The target is a TsetseEP domain-containing protein from Calliphoridae, the blow flies.

Target sequence: MKSSQTICFYFLCILIYSNALKPYKGFSEQPSCLKEYLLQLIKINGIYAYSVEACDDKDNINRRPPLGLDPEFELDQLKITSQETCLDLSACNLITDNHDFFQCHSKTAATNTHKFIIMHLNASSVAIELSEEHDEEKKEILRCQLSAKRKYIFDIYTAYTEHLKCLNSPK

Starting binder sequence: MSDRREARLLQRAAKRILEAVDSGDRDEALALARRYLRELPDPIHKPLYLQQIDPVQGAFGRR

All structures and binding outcomes described here were computed by models; none was measured in an experiment.

With A7V and L10T in place, the target was predicted to be engaged much worse than by the starting design. Both positions lie on the binder's first helix. A7 had rested its small side chain against the target's Y48 and A49, and L10 had made a nonpolar contact with the target's Y152. The model could not place the altered binder dependably, so the new contacts are unknown. Threonine is smaller and more polar than leucine, which may have weakened the contact with Y152, but the two changes were not separated. Neither was kept.

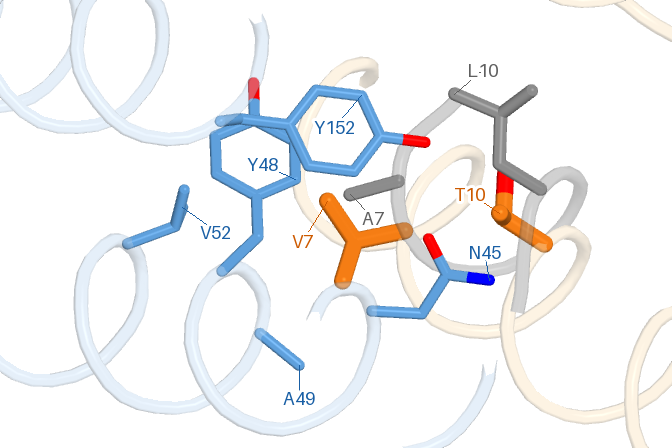
Changes A7V and L10T, with the old side chains in gray, the new ones in orange and target residues N45, Y48, A49, V52 and Y152 in blue. The close-ups each come from a single predicted structure, whose polar contacts are dashed; some don't hold up in repeat predictions, and the text doesn't count them.

If the binder took on Q52H, its engagement with the target would likely be impaired relative to the starting design, still the running best. Q52, on the binder's third helix, did several jobs at once. Its backbone hydrogen-bonded to the target's Y37, while its side chain hydrogen-bonded to N45 and Y152 and lay against L41 and I156. No reliable pose emerged for H52. Histidine is polar too, but its ring has a different shape from glutamine's amide and may not have met the same partners. Q52 stayed.

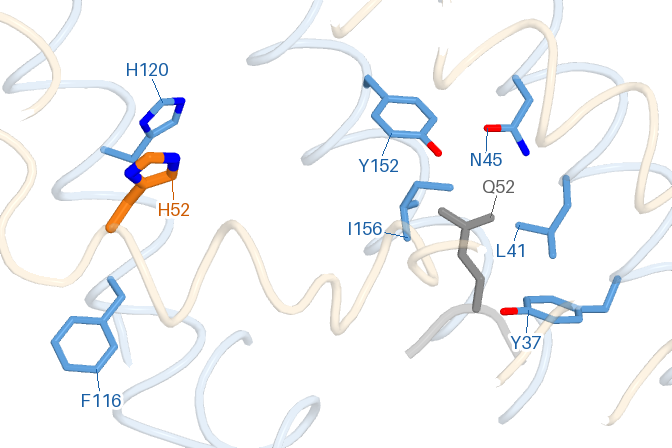
Change Q52H, laid onto the earlier design's pose, with target residues Y37, L41, N45, F116, H120, Y152 and I156.

Incorporating V21K and Q52L was predicted to reduce affinity sharply. V21, near the end of the first helix, had touched the target's L34 and L38, both nonpolar; Q52 had its hydrogen bonds to Y37, N45 and Y152. The resulting pose was too uncertain to read. Leucine cannot hydrogen-bond through its side chain, and lysine brings a charge to a greasy patch, so either change could have done harm. The pair does not show which mattered more, and the running best was unchanged.

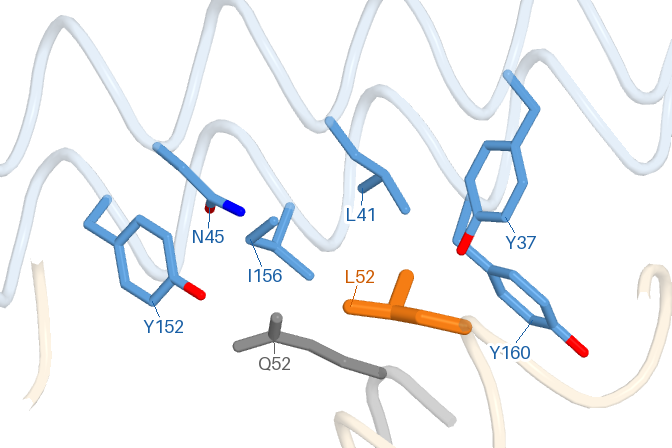
Change Q52L, with target residues Y37, L41, N45, Y152, I156 and Y160.

As a result of F60N, predicted affinity decreased greatly from that of the running best. F60 sits near the binder's C-terminal end, where its aromatic ring had covered the target's L34. The model settled on no trustworthy position for N60. Asparagine is smaller and polar, so it was probably a poor replacement beside a leucine. F60 was retained.

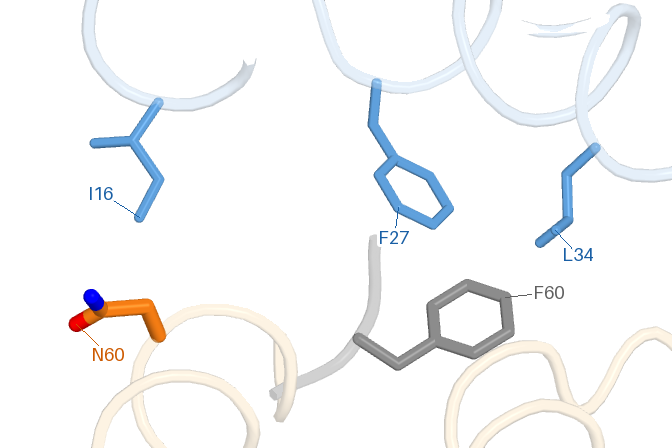
Change F60N, laid onto the earlier design's pose, with target residues I16, F27 and L34.

In this binder, L10V strongly boosted predicted binding over the starting design. The side chain at position 10 exchanged its contact with the target's Y152 for one with N45. Elsewhere on the first helix, D3 gained a hydrogen bond to the target's Y48 while keeping its salt bridge with K149, and the side chain of Q11 gained one to the backbone of I42. A few nonpolar contacts were lost, including A14 with L41 and L18 with I42. The added hydrogen bonds may account for the gain. L10V was carried forward, making this the new running best.

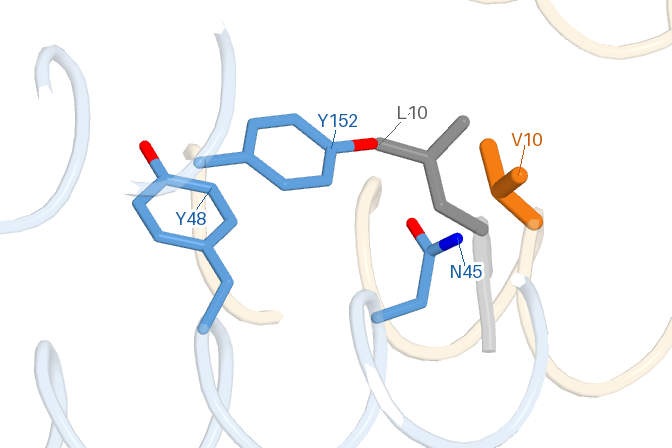
Change L10V, with target residues N45, Y48 and Y152.

With P55A in place, the target was predicted to be engaged much worse than by the running best. P55, on the third helix, had lain against the target's Y37, Y160 and H163. A55 kept Y37 and H163 and reached Y24, but lost Y160. Nearby, Q52 gave up its backbone hydrogen bond to Y37 and its side-chain hydrogen bond to N45. A new salt bridge between the binder's D42 and the target's K149 evidently did not compensate. The smaller alanine may have filled the space among these aromatic residues less well. P55 was restored.

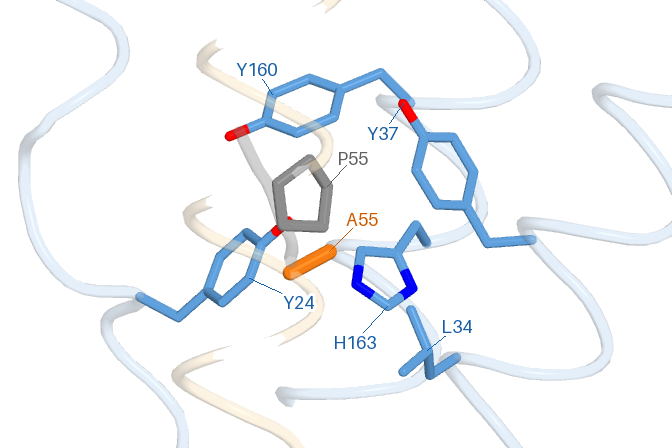
Change P55A, with target residues Y24, L34, Y37, Y160 and H163.

If the binder took on K15S and L48E, its engagement with the target would likely be severely impaired compared with the running best. K15, on the first helix, had lain along the target's I42; L48, on the third, had touched I117 and I153. S15 kept only a faint contact with I42, E48 had no lasting contact with the target, and the whole binder adopted a different pose. Placing a negative charge where leucine had met nonpolar residues is a plausible cause, though K15S may have contributed. Both changes were dropped.

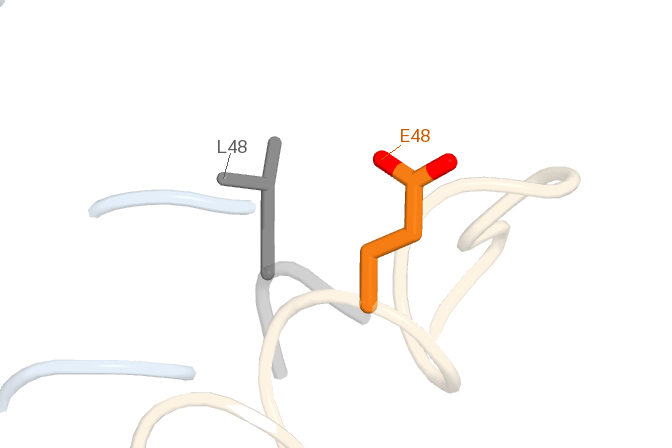
Change L48E, with the old binder laid onto the new pose; no target residue is close enough to be drawn.

Incorporating V10I was predicted not to alter affinity appreciably relative to the running best. Isoleucine is only slightly larger than valine and equally nonpolar, and I10 kept the same contact with the target's N45. Two contacts elsewhere disappeared, A7 with A49 and L48 with I153, without a clear cost. The similarity of the two side chains probably explains the result. V10 remained in the running best.

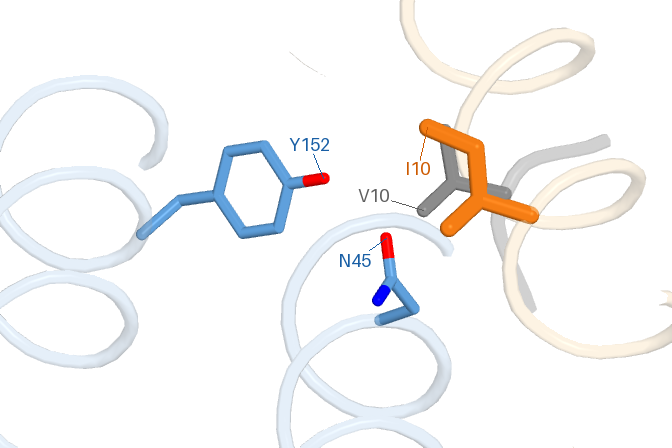
Change V10I, with target residues N45 and Y152.

As a result of A7E and A14L, predicted affinity fell far below that of the running best. Both changes were on the first helix. E7 still touched the target's Y48 and A49, as A7 had, and L14 added L41 to the existing contact with I42. Even so, D3 lost its hydrogen bond to Y48, and Q52 lost the one to N45. The larger, charged glutamate may have fitted poorly where alanine had been, but the pair leaves the share of each change open. Neither went forward.

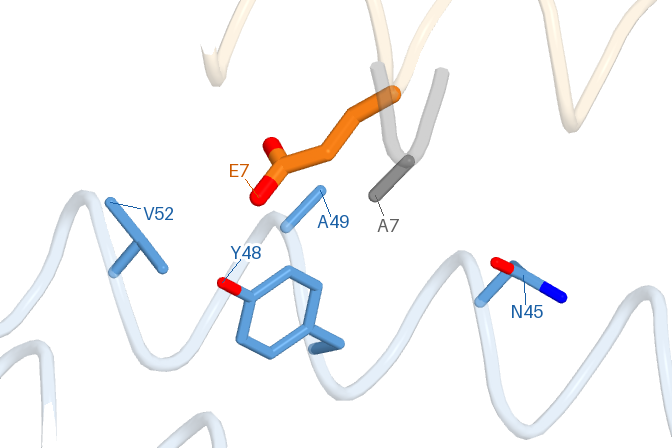
Change A7E, with target residues N45, Y48, A49 and V52.

In this binder, V56I greatly reduced predicted binding compared with the running best. V56, on the third helix, had only grazed the target's L34 and L38. The slightly longer isoleucine made a fuller contact with L38, and V21 gained one there as well. Against that, Q11 no longer lay against I42, and P47 lost T113. These modest exchanges do not explain so large a drop. V56 was kept.

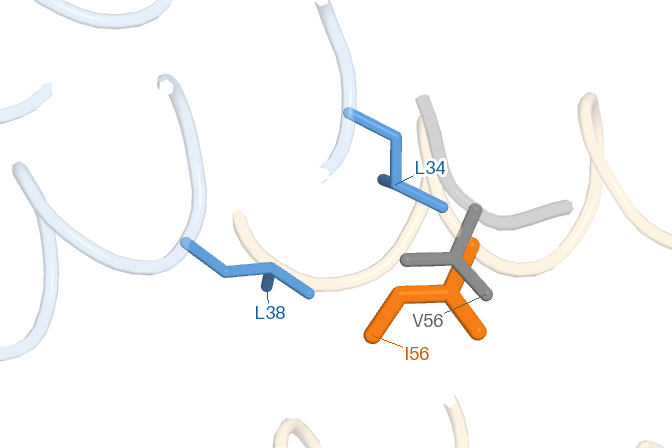
Change V56I, with target residues L34 and L38.

With Q52R in place, the target was predicted to be engaged much worse than by the running best. Glutamine's hydrogen bonds to Y37, N45 and Y152 and its contacts with L41 and I156 all disappeared, and R52 found no stable partner on the target. The binder also shifted, costing L48 its contact with I153. Arginine is larger and positively charged, so it was probably hard to accommodate in glutamine's place. The running best retained Q52.

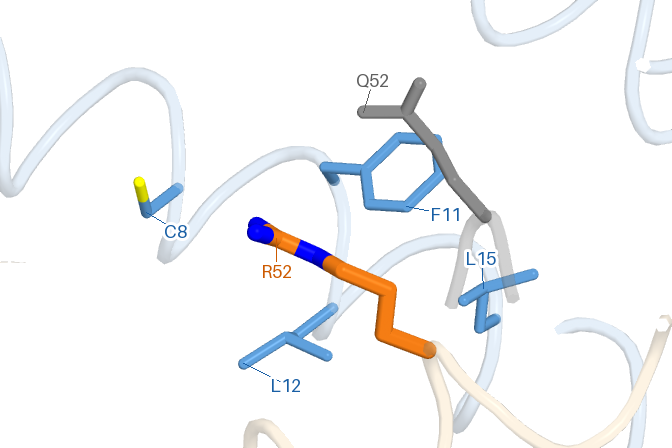
Change Q52R, with the old binder laid onto the new pose and target residues C8, F11, L12 and L15.

If the binder took on A7H, its engagement with the target would likely be badly impaired relative to the running best. H7 actually made more contacts than A7: hydrogen bonds to the target's N45 and Y152, and packing against Y48 and Y152. It lost A49, however, and the binder moved, with P47 giving up T113 and L48 giving up I153. The bulk of histidine may have pushed the first helix out of its preferred place. A7 was kept.

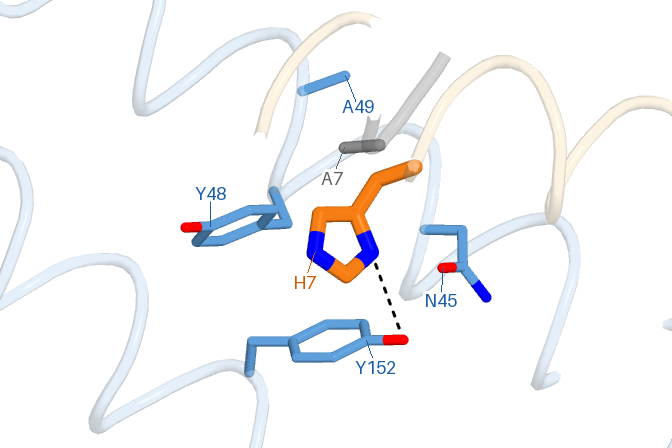
Change A7H, with target residues N45, Y48, A49 and Y152.

Incorporating D3Y and L18I was predicted to reduce affinity sharply from that of the running best. D3, near the start of the first helix, had paired its negative charge with the target's K149 and hydrogen-bonded to Y48. Y3 instead spread over V52, L142, Q145, L146 and K149. I18 kept L38 and L39 and exchanged K35 for I42. As the binder shifted, its E6 took over the salt bridge with K149 and the hydrogen bond to Y48, but Q11 lost its hydrogen bond to the backbone of I42. Loss of the aspartate's charge may have prompted the shift, though L18I cannot be excluded. Both changes were set aside.

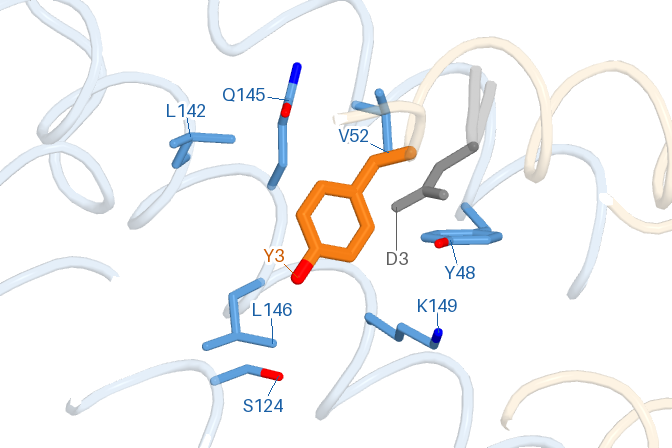
Change D3Y, with target residues Y48, V52, S124, L142, Q145, L146 and K149.

As a result of Q52V, predicted affinity decreased greatly from that of the running best. V52 made only slight contact with the target's Y37 and L41, and glutamine's hydrogen bonds were gone. Farther away, D3 lost its salt bridge with K149, and P55 lost Y160. Valine's short, nonpolar side chain cannot replace glutamine's hydrogen bonds, which is the likeliest reason for the drop. Q52 stayed in place.

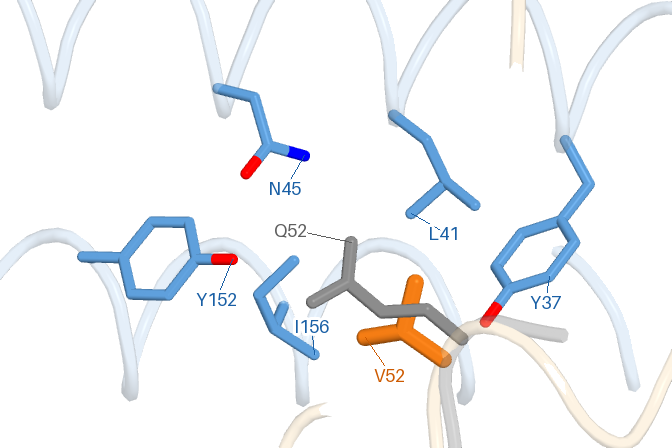
Change Q52V, with target residues Y37, L41, N45, Y152 and I156.

In this binder, A14H and G58E together boosted predicted binding over the running best. On the first helix, A14 had touched only the target's I42; H14 reached L38, L41 and I42. Near the C-terminal end, G58 had grazed Y24, whereas E58 had no settled contact with the target. D22 also came to lie against K35, with which it already shared a salt bridge. The larger ring of histidine may have covered more of the nonpolar surface, but G58E was never tested alone. Both changes were carried forward in the new running best.

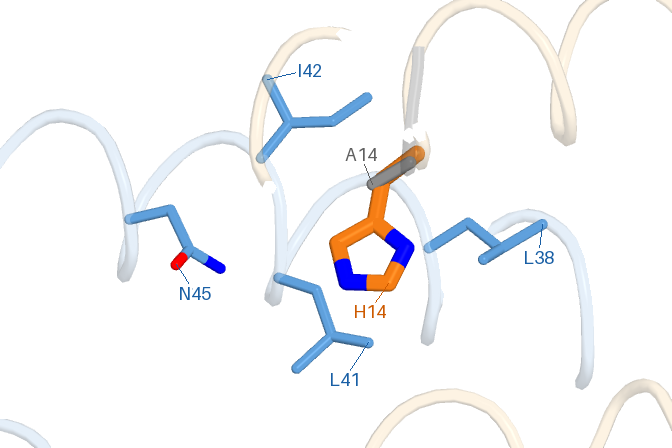
Change A14H, with target residues L38, L41, I42 and N45.

With K15R in place, the target was predicted to be engaged about as well as by the running best. Both side chains are long and positively charged, and R15 lay against the target's I42 just as K15 had. That likeness probably explains the level result. K15 was kept.

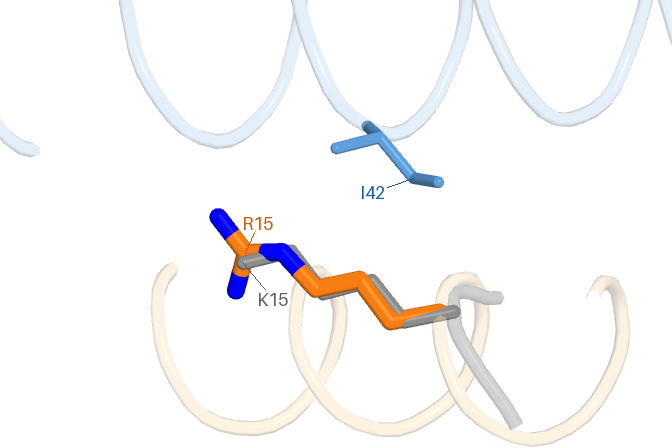
Change K15R, with target residue I42.

The overall best design carries L10V, A14H and G58E, and was predicted to bind much better than the starting design: MSDRREARLVQRAHKRILEAVDSGDRDEALALARRYLRELPDPIHKPLYLQQIDPVQEAFGRR

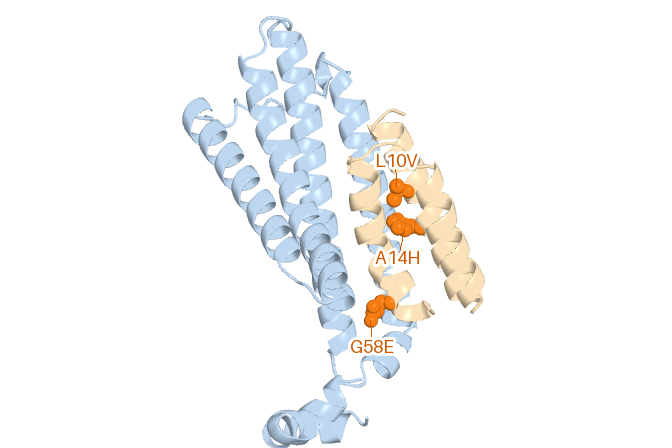
The whole final complex, with the target in pale blue, the binder in pale orange and the side chains that differ from the start shown as orange spheres.

What this target wants, as far as the predictions show, is a binder whose first and third helices combine nonpolar contacts with a few well-placed polar ones. Position 52 gave the most consistent lesson. The predictions favored glutamine, which hydrogen-bonds to the target's Y37, N45 and Y152; histidine, arginine and valine each did worse alone, as did leucine alongside V21K. Position 7 favored small alanine. Histidine alone was much worse despite its new contacts, and valine and glutamate also did poorly, though each came with another change.

Position 10 favored a branched nonpolar side chain, valine or isoleucine, beside the target's N45. Proline at 55, among Y37, Y160 and H163, and phenylalanine at 60, against L34, were both favored over the single replacement tried. Valine at 56 was favored over isoleucine, for no evident reason. At position 15, lysine and arginine were equivalent against I42.

Other lessons are less certain because changes came together. Histidine at 14 looks promising over L38, L41 and I42, but it arrived with G58E. An acid at position 3, facing K149, and a nonpolar residue at 48, near I117 and I153, both appear worth keeping. The predictions advise against putting charge into the nonpolar contacts, adding bulk at position 7, or giving up the glutamine at 52. They also caution against judging a change by its new contacts alone, since several changes gained contacts and still fared much worse.